Client: The target is acyl-coenzyme A thioesterase 13 from Thoracicalcarea, and the binder is a nanobody. Residues are counted straight along each chain as shown, not by an antibody numbering scheme.
Target: MLSIFGRLSLMAMRPSTIATRLYSGHDQHVFSMVQQILKTATTTTGFDRMASNMEVVSVEPGKVRVQFKVEEEHLNGHGTLHGGYTSFLTDLISTLALMTTGNGNPGVSTDLSVAYMRSAKLNEIITIDADTLKTGKLLTFSTVDFRNEAGKLIAQGKHTKFVGGGASS
Starting nanobody: QVQLQESGGGLVQAGGSLRLSCAASGSTLSDYSLGWYRQAPGKLRELVAAIGVNGKAFYADSVKGRFTISRDNAKNTVYLQMNSLKAEDTAVYYCNAVRFSDYGYEFYWGQGTQVTVSS

Here is the predicted structure of the unmutated complex.
């Protein structure tokens, strides 16, 4: 039995004709921005549509929590969550978390790795926590934790991005 | 700085259509992700539709098949075509523009336009 605490609805944002603030962890504009980017990036005919069932749960500076239900299209040939999909999510969700920090530079990946610890099955709800651990002048370092409904770690991703040269993509 | 101005709201009978427009001044919208949100009295503002820089669109489940978001970068404008309107679509509609810059994220909101659907 899964107990999912209520989804965060988009917060009531009062109209503002000026968006001048660099955000903090309590800025509801940042939550809406992450949600908007995730939804537009995954509403596509290409591969990224695989994450179209992803829901943003919370956003803080450098940190993004999302959730998804494992569906048939996410499974490998053994009927468990595909490791390649977990690698893709490590890239996507850590990049969203990085975009909530400092200058918002998404950077360019230089290293991406995933340690796989437990399998996940069809219909399981997976919680993903991306955390930007360090933003240096040239490199950023992130972790992405994948947890099942029991709170057990099923995989952990690590992502290093180059940001020193004005990254594209 | 971007200023956003919505237009096209009003009173419409259930089953009718409206087209909302949001025109920008002060900068071009071409590198912004654009969205339409709505807020009914006593409720939180919710994302209705969004369109990325690459033209890919997202829709809330409650409006899929009825609403269409589009962008015209040459006119610096984003649109929301709303068909088959229902009473539950009554709300103030806000457009939004978002991008990443050297100084962090930029958010811009319009002032809102009222849409009222009578049954």
């Amino acid at each position: 039995m899964l107990s999912i605490f209520g989804r965060l609805s988009l917060m009531a944002m009062r109209p503002s004709t000026i968006a001048t603030r660099l955000y903090s962890g309590h800025d509801q504009h940042v939550f809406s921005m992450v949600q908007q980017i995730l939804k537009t990036a995954t509403t596509t005919t290409g591969f990224d549509r695989m994450a179209s069932n992803m829901e943003v749960v919370s956003v803080e500076p450098g940190k993004v929590r999302v959730q998804f239900k494992v569906e048939e299209e996410h499974l490998n040939g053994h009927g468990t969550l595909h490791g390649g999909y977990t690698s893709f999510l490590t890239d996507l969700i850590s990049t969203l978390a990085l975009m909530t920090t400092g200058n918002g530079n998404p950077g360019v990946s230089t290293d991406l790795s995933v340690a796989y610890m437990r399998s996940a099955k069809l219909n399981e709800i997976i919680t993903i926590d991306a955390d930007t651990l360090k933003t240096g002048k040239l490199l950023t370092f992130s972790t992405v934790d994948f947890r099942n409904e029991a709170g057990k770690l099923i995989a952990q991703g690590k992502h290093t991005k180059f940001v020193g040269g004005g990254a594209s993509s | 700085q971007v200023q956003l101005q919505e237009s096209g709201g009003g009173l419409v009978q259930a089953g009718g259509s409206l087209r909302l427009s949001c025109a920008a001044s002060g900068s071009t919208l071409s590198d912004y992700s654009l969205g339409w949100y709505r807020q009914a009295p006593g409720k939180l503002r919710e994302l209705v539709a969004a369109i990325g820089v690459n033209g890919k669109a997202f829709y809330a489940d409650s409006v899929k098949g009825r609403f269409t978001i589009s962008r015209d970068n040459a006119k610096n404008t984003v649109y929301l075509q709303m068909n088959s309107l229902k009473a539950e679509d009554t709300a103030v509609y806000y457009c939004n523009a978002v991008r990443f810059s050297d100084y962090g994220y930029e958010f811009y909101w319009g002032q809102g336009t009222q849409v009222t659907v009578s049954s």
How does the starting design sit on the target?

Consultant: The models do not settle on one placement, so no contact can be assigned to any of its residues with confidence. Both the structures and the outcomes here are computed, not measured, so every statement about binding is a prediction. This design is the first running best.

Client: The first substitution is Gly104Tyr, in the binder's CDR3. It swaps the smallest residue for a large aromatic one. How does it fare?

Consultant: The variant underperforms the running best in silico, so Gly104 stays. Neither version has a dependable placement, so contacts cannot explain the result. The added bulk may be hard for the loop to accommodate.

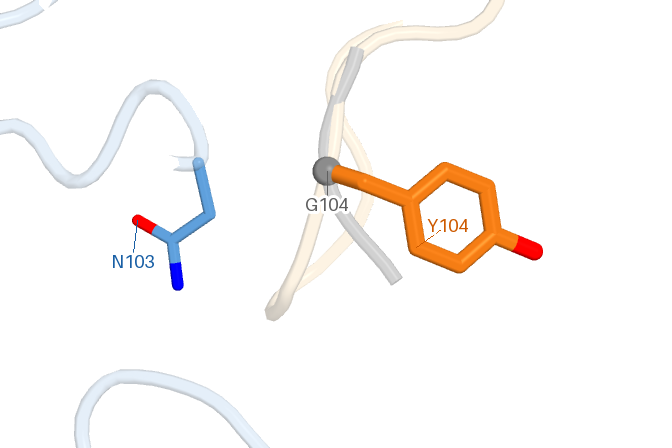
Gly104Tyr, with the old side chain in gray, the new one in orange and the target's Asn103 in blue; the old binder is laid onto the new pose. Here and below, any dashes link polar atoms that lie close in one sampled model; a bond that most other predictions lack is treated as absent in the text.

Client: Gly35Ser is in CDR1. It adds a small hydroxyl-bearing side chain where there was none. What is the outcome?

Consultant: It is inferior by the score, and Gly35 is kept. The docking is unresolved before and after, so no lost or gained contact can be named. Even a small polar side chain may be unwelcome here, but that is only an inference.

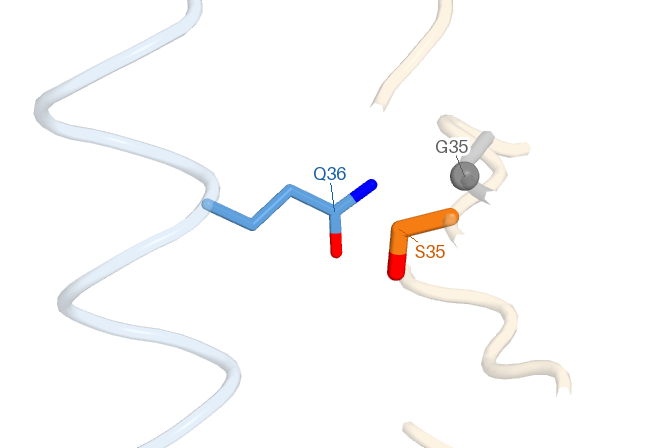
Gly35Ser, shown with the target's Gln36.

Client: Phe107Lys, in CDR3, trades an aromatic ring for a long, positively charged chain. Does it help?

Consultant: No, this variant underperforms in silico, and Phe107 remains. The models still give no reliable position for the residue. A likely liability is the charge, which is costly to bury if this part of the loop faces a nonpolar surface.

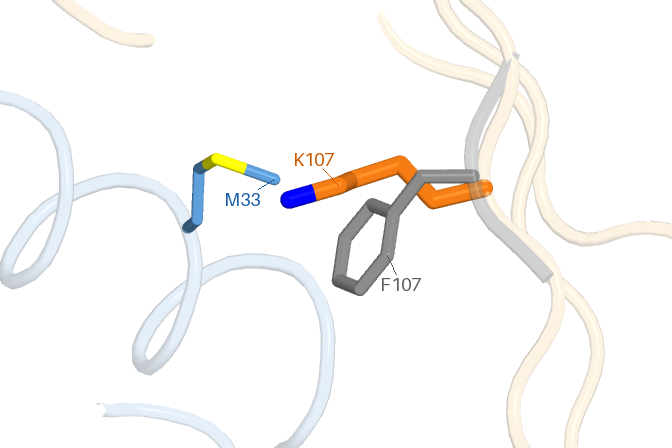
Phe107Lys, shown with the target's Met33; the old binder is laid onto the new pose.

Client: The next variant is Phe58Thr + Phe107Leu. The first substitution is in CDR2 and the second in CDR3, and both remove an aromatic ring. How do they do together?

Consultant: Together they are inferior by the score, so both phenylalanines stay. No trustworthy contacts exist for either residue. The pair gives up a good deal of nonpolar bulk, which may matter, but the result cannot be assigned to one substitution.

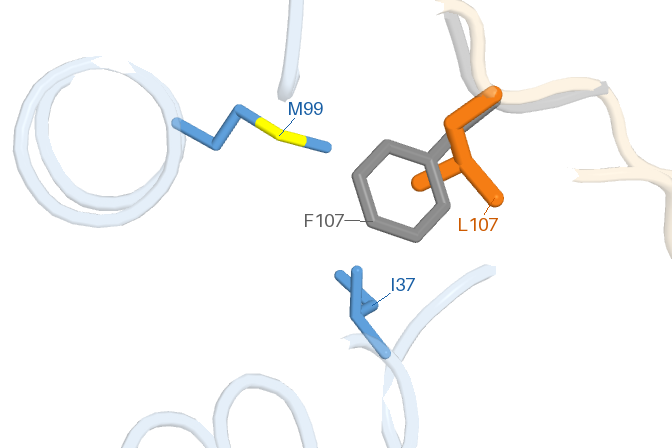
Phe107Leu, from the variant Phe58Thr + Phe107Leu, shown with the target's Ile37 and Met99; the old binder is laid onto the new pose.

Client: Ala57Thr, in CDR2, makes a small nonpolar residue larger and gives it a hydroxyl. Where does it land?

Consultant: Below the running best: the variant underperforms in silico, and Ala57 is retained. With no settled placement on either side, the contacts are silent. The extra size or polarity may be poorly tolerated.

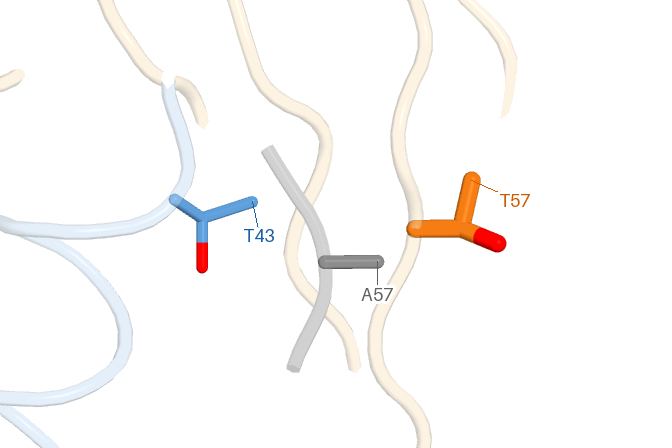
Ala57Thr, shown with the target's Thr43.

Client: Ala50Asn is also in CDR2. It brings in an amide that could form hydrogen bonds, at the price of more bulk and polarity. Is it an improvement?

Consultant: By the score it is inferior, and the design keeps Ala50. The models show no dependable hydrogen bond from Asn50. One plausible reason is that a polar group without a partner is a cost.

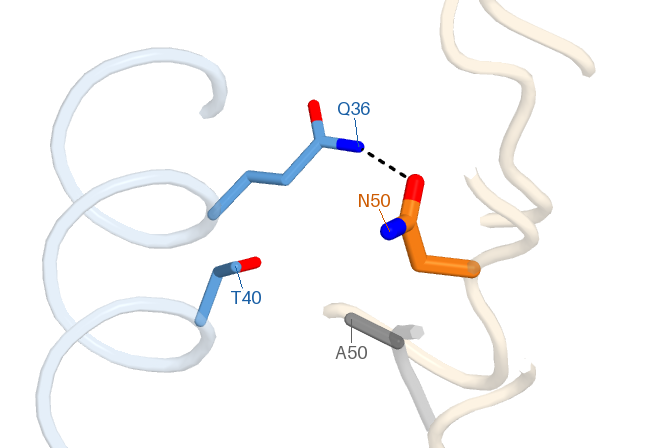
Ala50Asn, shown with the target's Gln36 and Thr40.

Client: Phe107Tyr returns to the CDR3 position. The ring stays and a hydroxyl is added. What happens?

Consultant: The variant underperforms the running best in silico, so Phe107 stays. No firm contact is assigned to either side chain. Since the ring is retained, the added polar hydroxyl is the natural suspect.

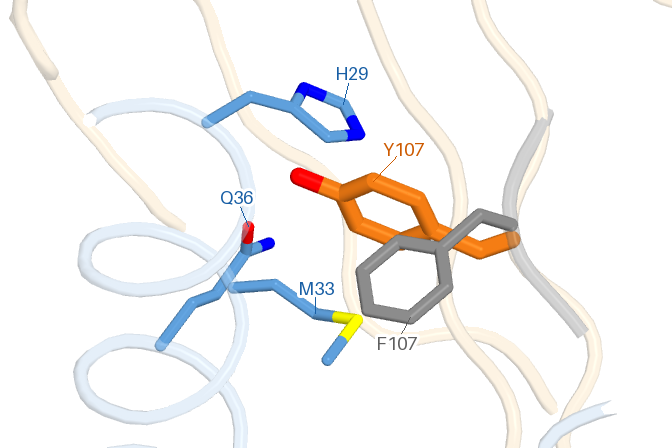
Phe107Tyr, shown with the target's His29, Met33 and Gln36; the old binder is laid onto the new pose.

Client: Tyr105Ile, two residues earlier in CDR3, replaces a polar-edged aromatic with a branched aliphatic. How does it compare?

Consultant: It is inferior, and Tyr105 carries on. The placement is undefined in both designs, so this is a weak clue. Isoleucine lacks both the ring and the hydroxyl, and either may be missed.

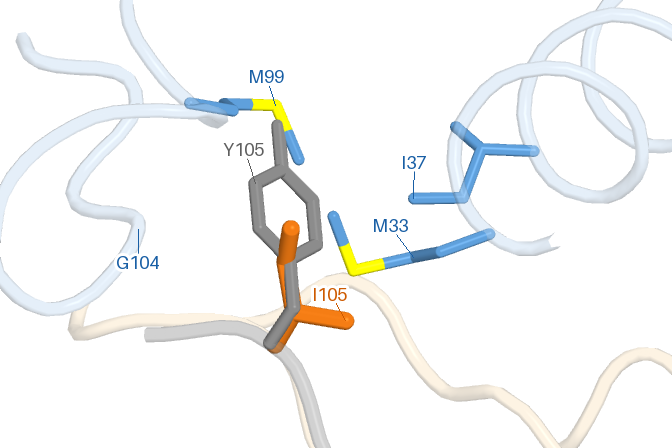
Tyr105Ile, shown with the target's Met33, Ile37, Met99 and Gly104; the old binder is laid onto the new pose.

Client: Tyr105Leu tries another aliphatic at the same position. Does the different shape change the result?

Consultant: It does not: leucine also underperforms in silico, and Tyr105 is kept. There are again no reliable contacts to compare. The result fits the idea that an aliphatic side chain is a poor stand-in for tyrosine here.

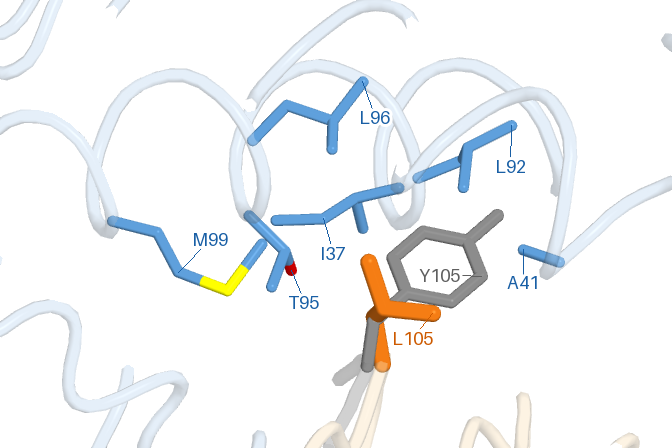
Tyr105Leu, shown with the target's Ile37, Ala41, Leu92, Thr95, Leu96 and Met99; the old binder is laid onto the new pose.

Client: Ile51Tyr + Tyr105Thr adds an aromatic in CDR2 and removes one from CDR3. What is the verdict?

Consultant: The pair is inferior by the score, so Ile51 and Tyr105 both stay. Neither new residue gains a contact the models support. Losing the ring at 105 may contribute, but the variant does not separate that from the change at 51.

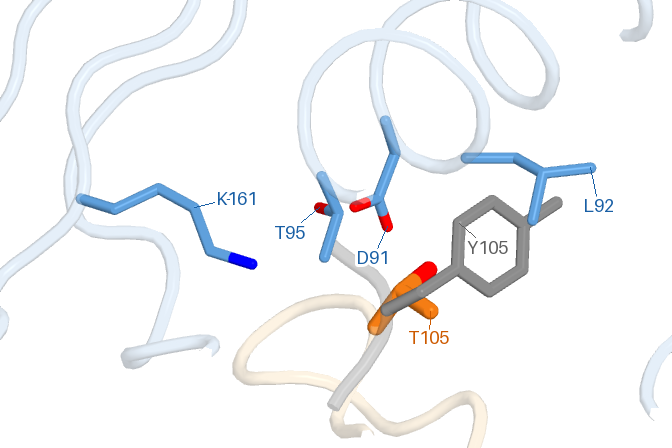
Tyr105Thr, from the variant Ile51Tyr + Tyr105Thr, shown with the target's Asp91, Leu92, Thr95 and Lys161; the old binder is laid onto the new pose.

Client: Gly52Lys + Asp102Asn changes the charge twice. CDR2 gains a positive side chain, and CDR3 loses a negative one. How does this variant fare?

Consultant: It underperforms in silico, and neither substitution is carried forward. The docking remains ambiguous, so no specific interaction accounts for the result. The shift toward positive charge may be unfavorable, with the two contributions left unseparated.

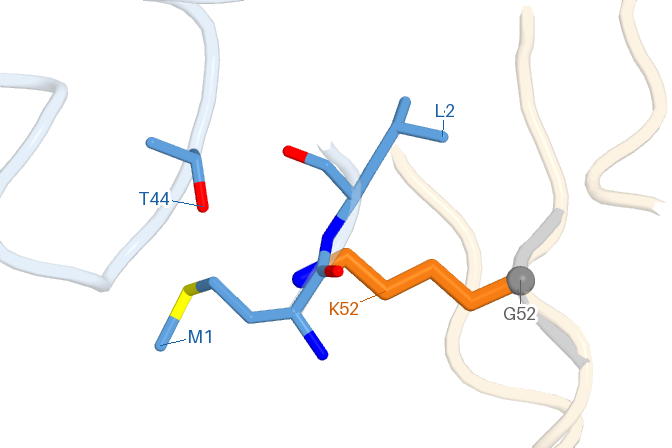
Gly52Lys, from the variant Gly52Lys + Asp102Asn, shown with the target's Met1, Leu2 and Thr44; the old binder is laid onto the new pose.

Client: Phe107Met puts a flexible, uncharged, nonpolar side chain in place of the CDR3 ring. What does it do?

Consultant: It outperforms the running best by a wide margin in silico and becomes the new one. The models now commit to a placement, in which Met107 lies against the target's His29, Ser32 and Met33. A flexible nonpolar chain may fit this patch better than a rigid ring.

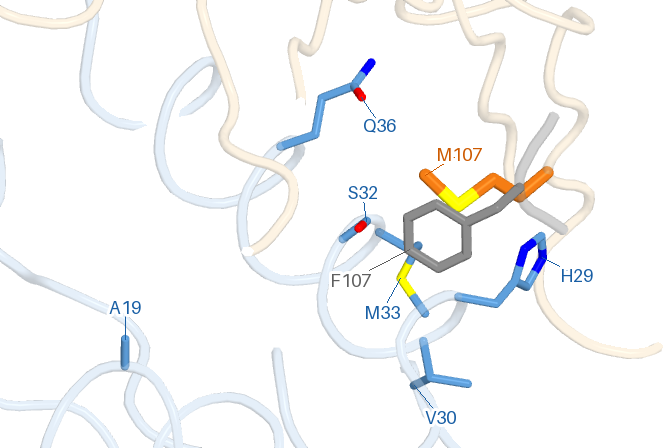
Phe107Met, shown with the target's Ala19, His29, Val30, Ser32, Met33 and Gln36.

Client: On that design, Tyr105Leu + Met107Asp changes two CDR3 residues. Tyr105 touches the target's Met33, and Met107 touches His29, Ser32 and Met33. What follows?

Consultant: The variant is far inferior by the score, so Tyr105 and Met107 stay. The defined placement disappears, and the contacts of both residues go with it. A negative charge in place of methionine suits a partly nonpolar patch badly, though the loss of Tyr105 may share the blame.

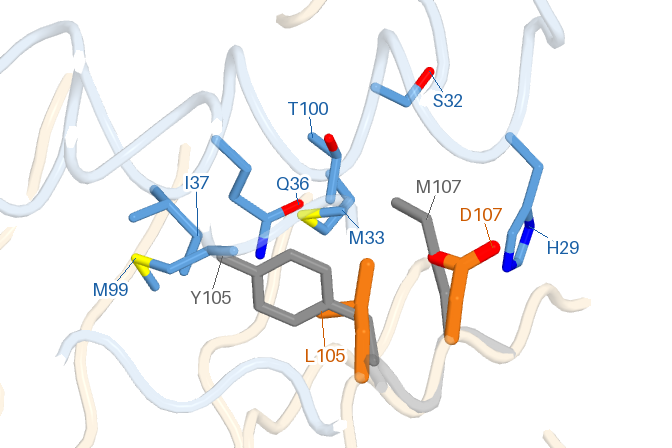
Tyr105Leu + Met107Asp, shown with the target's His29, Ser32, Met33, Gln36, Ile37, Met99 and Thr100; the variant is laid onto the earlier design's pose.

Client: Phe58Tyr is a light change in CDR2: same ring, extra hydroxyl. Phe58 rests on the target's Lys39 and Thr43. How does tyrosine do?

Consultant: It underperforms in silico, and Phe58 is kept. Tyr58 holds the same two neighbors, while the pose shifts and the binder's Phe100 gains contact with the target's Met33. These contacts do not explain the drop.

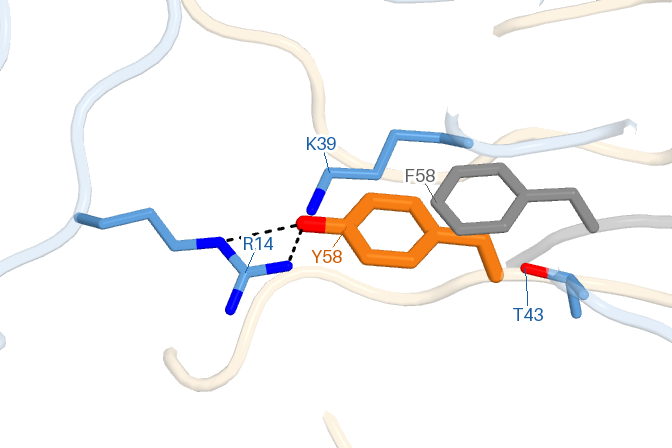
Phe58Tyr, shown with the target's Arg14, Lys39 and Thr43.

Client: Leu34Ser, in CDR1, replaces a nonpolar side chain with a small polar one. Leu34 only grazes the target's Gln36. Does the score move?

Consultant: It does: the variant is superior, and Ser34 joins the running best. Ser34 makes the same marginal contact with Gln36, while the binder's framework Trp109 now rests on the target's His29. Serine may suit polar Gln36 better, but the small change in contacts leaves the gain largely unexplained.

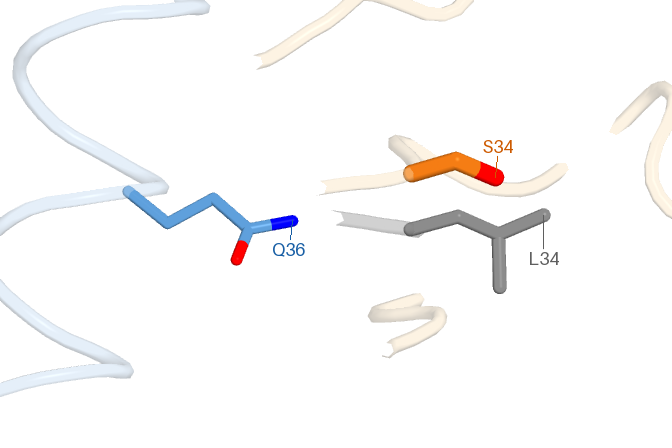
Leu34Ser, shown with the target's Gln36.

Client: Phe58Thr comes up alone on this design, where Phe58 rests on the target's Lys39. It exchanges a ring for a short polar side chain. What is the result?

Consultant: Threonine is far inferior by the score, and Phe58 remains. The models lose their settled placement, including the contact with Lys39. Threonine is probably too small to replace the aromatic surface.

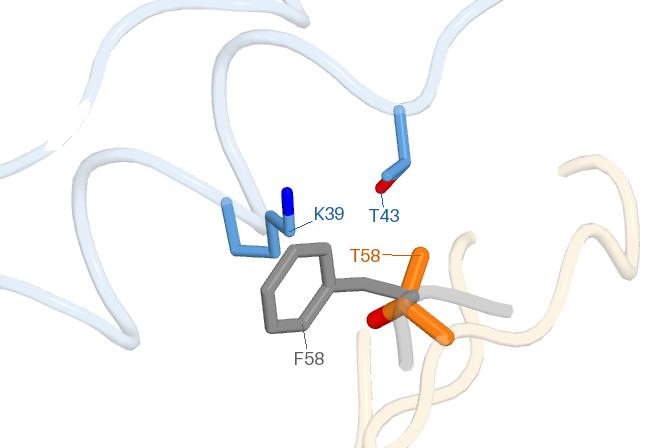
Phe58Thr, shown with the target's Lys39 and Thr43.

Client: Phe58Tyr + Val98Leu pairs the CDR2 hydroxyl with a slightly longer aliphatic in CDR3. Val98 touches the target's Ile37. How does the pair compare?

Consultant: The pair outperforms the running best by a wide margin in silico, and both substitutions are carried forward. Tyr58 keeps Lys39, while Leu98 reaches Met33, Gln36 and Ile37. Elsewhere, Tyr105 packs against His29, and the backbones of Tyr105 and Asp102 hydrogen-bond with the target's Asn103 and Asn105. The binder's Ser33 loses a backbone hydrogen bond to Gln36, and Trp109 loses its packing on His29. Leucine's extra nonpolar reach is a plausible help, but the variant does not divide the credit.

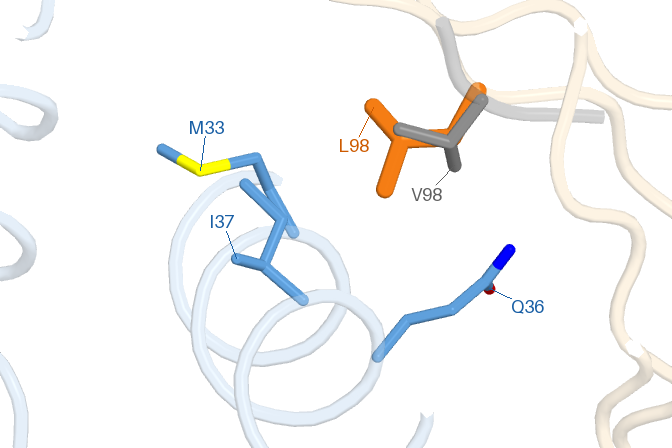
Val98Leu, from the variant Phe58Tyr + Val98Leu, shown with the target's Met33, Gln36 and Ile37.

Client: Lys56Tyr, in CDR2, swaps a charged chain for an aromatic one. Lys56 lies against the target's Thr43. Where does this variant end up?

Consultant: It is level with the running best, so Lys56 stays. Tyr56 touches Thr43, Thr44 and Thr45, a broader contact that brings no predicted gain. The lost charge may offset it, though the contacts alone cannot show that.

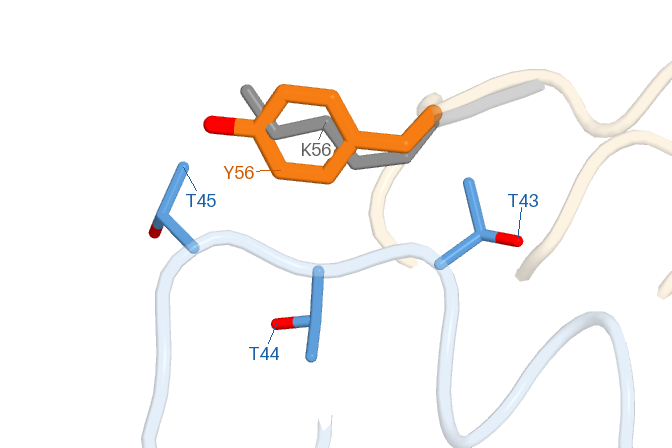
Lys56Tyr, shown with the target's Thr43, Thr44 and Thr45.

Client: Which design stands as the overall best, and what does it carry?

Consultant: It is the one with Leu34Ser, Phe58Tyr, Val98Leu and Phe107Met. It is far superior to the starting design by the score, and its modeled placement is confident. Whether it really binds is unknown.
Final nanobody: QVQLQESGGGLVQAGGSLRLSCAASGSTLSDYSSGWYRQAPGKLRELVAAIGVNGKAYYADSVKGRFTISRDNAKNTVYLQMNSLKAEDTAVYYCNALRFSDYGYEMYWGQGTQVTVSS

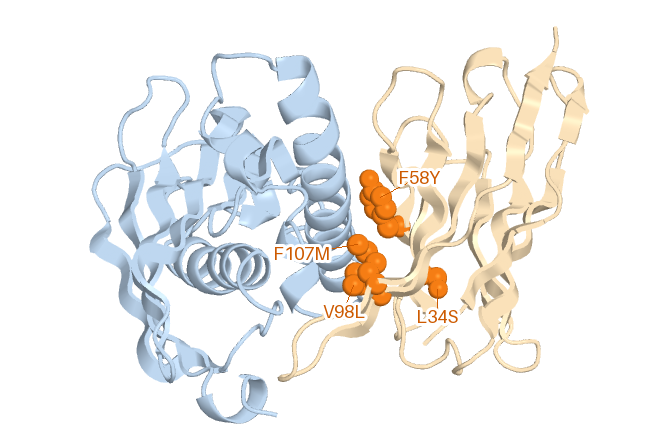
The whole final complex, with the target in pale blue, the binder in pale orange and the side chains that differ from the start as orange spheres.

Client: What does this target want from a binder?

Consultant: The predictions favor a CDR3-led interface on the target's helical stretch from His29 to Lys39, extended by the loop from Asn103 to Pro106. Position 107 favors methionine: lysine and tyrosine score worse than the original phenylalanine, and leucine and aspartate fail only in paired variants. Position 105 favors tyrosine, since isoleucine and leucine each score worse alone.

At 98, a leucine reaching Met33, Gln36 and Ile37 looks useful, but it is tested only alongside Phe58Tyr. Position 58 favors an aromatic over threonine. The choice between phenylalanine and tyrosine depends on the rest of the design, because tyrosine loses alone in one background and wins with Leu98 in another. Position 56 accepts lysine or tyrosine equally, and serine is favored at 34 for reasons the contacts leave open.

Polar partners matter too. In the final model, the side chain of Asn54 hydrogen-bonds to the backbone of the target's Thr43, and Asn96 hydrogen-bonds to Gln36. Phe100 packs against Ile37, Met99 and Pro106. None of these three is varied, so their importance is inferred.

What to avoid is charge at 107, a short polar residue at 58, and aliphatic replacements for Tyr105. Larger residues at Gly35, Ala50, Ala57 and Gly104 also score worse, but without a settled pose to say why.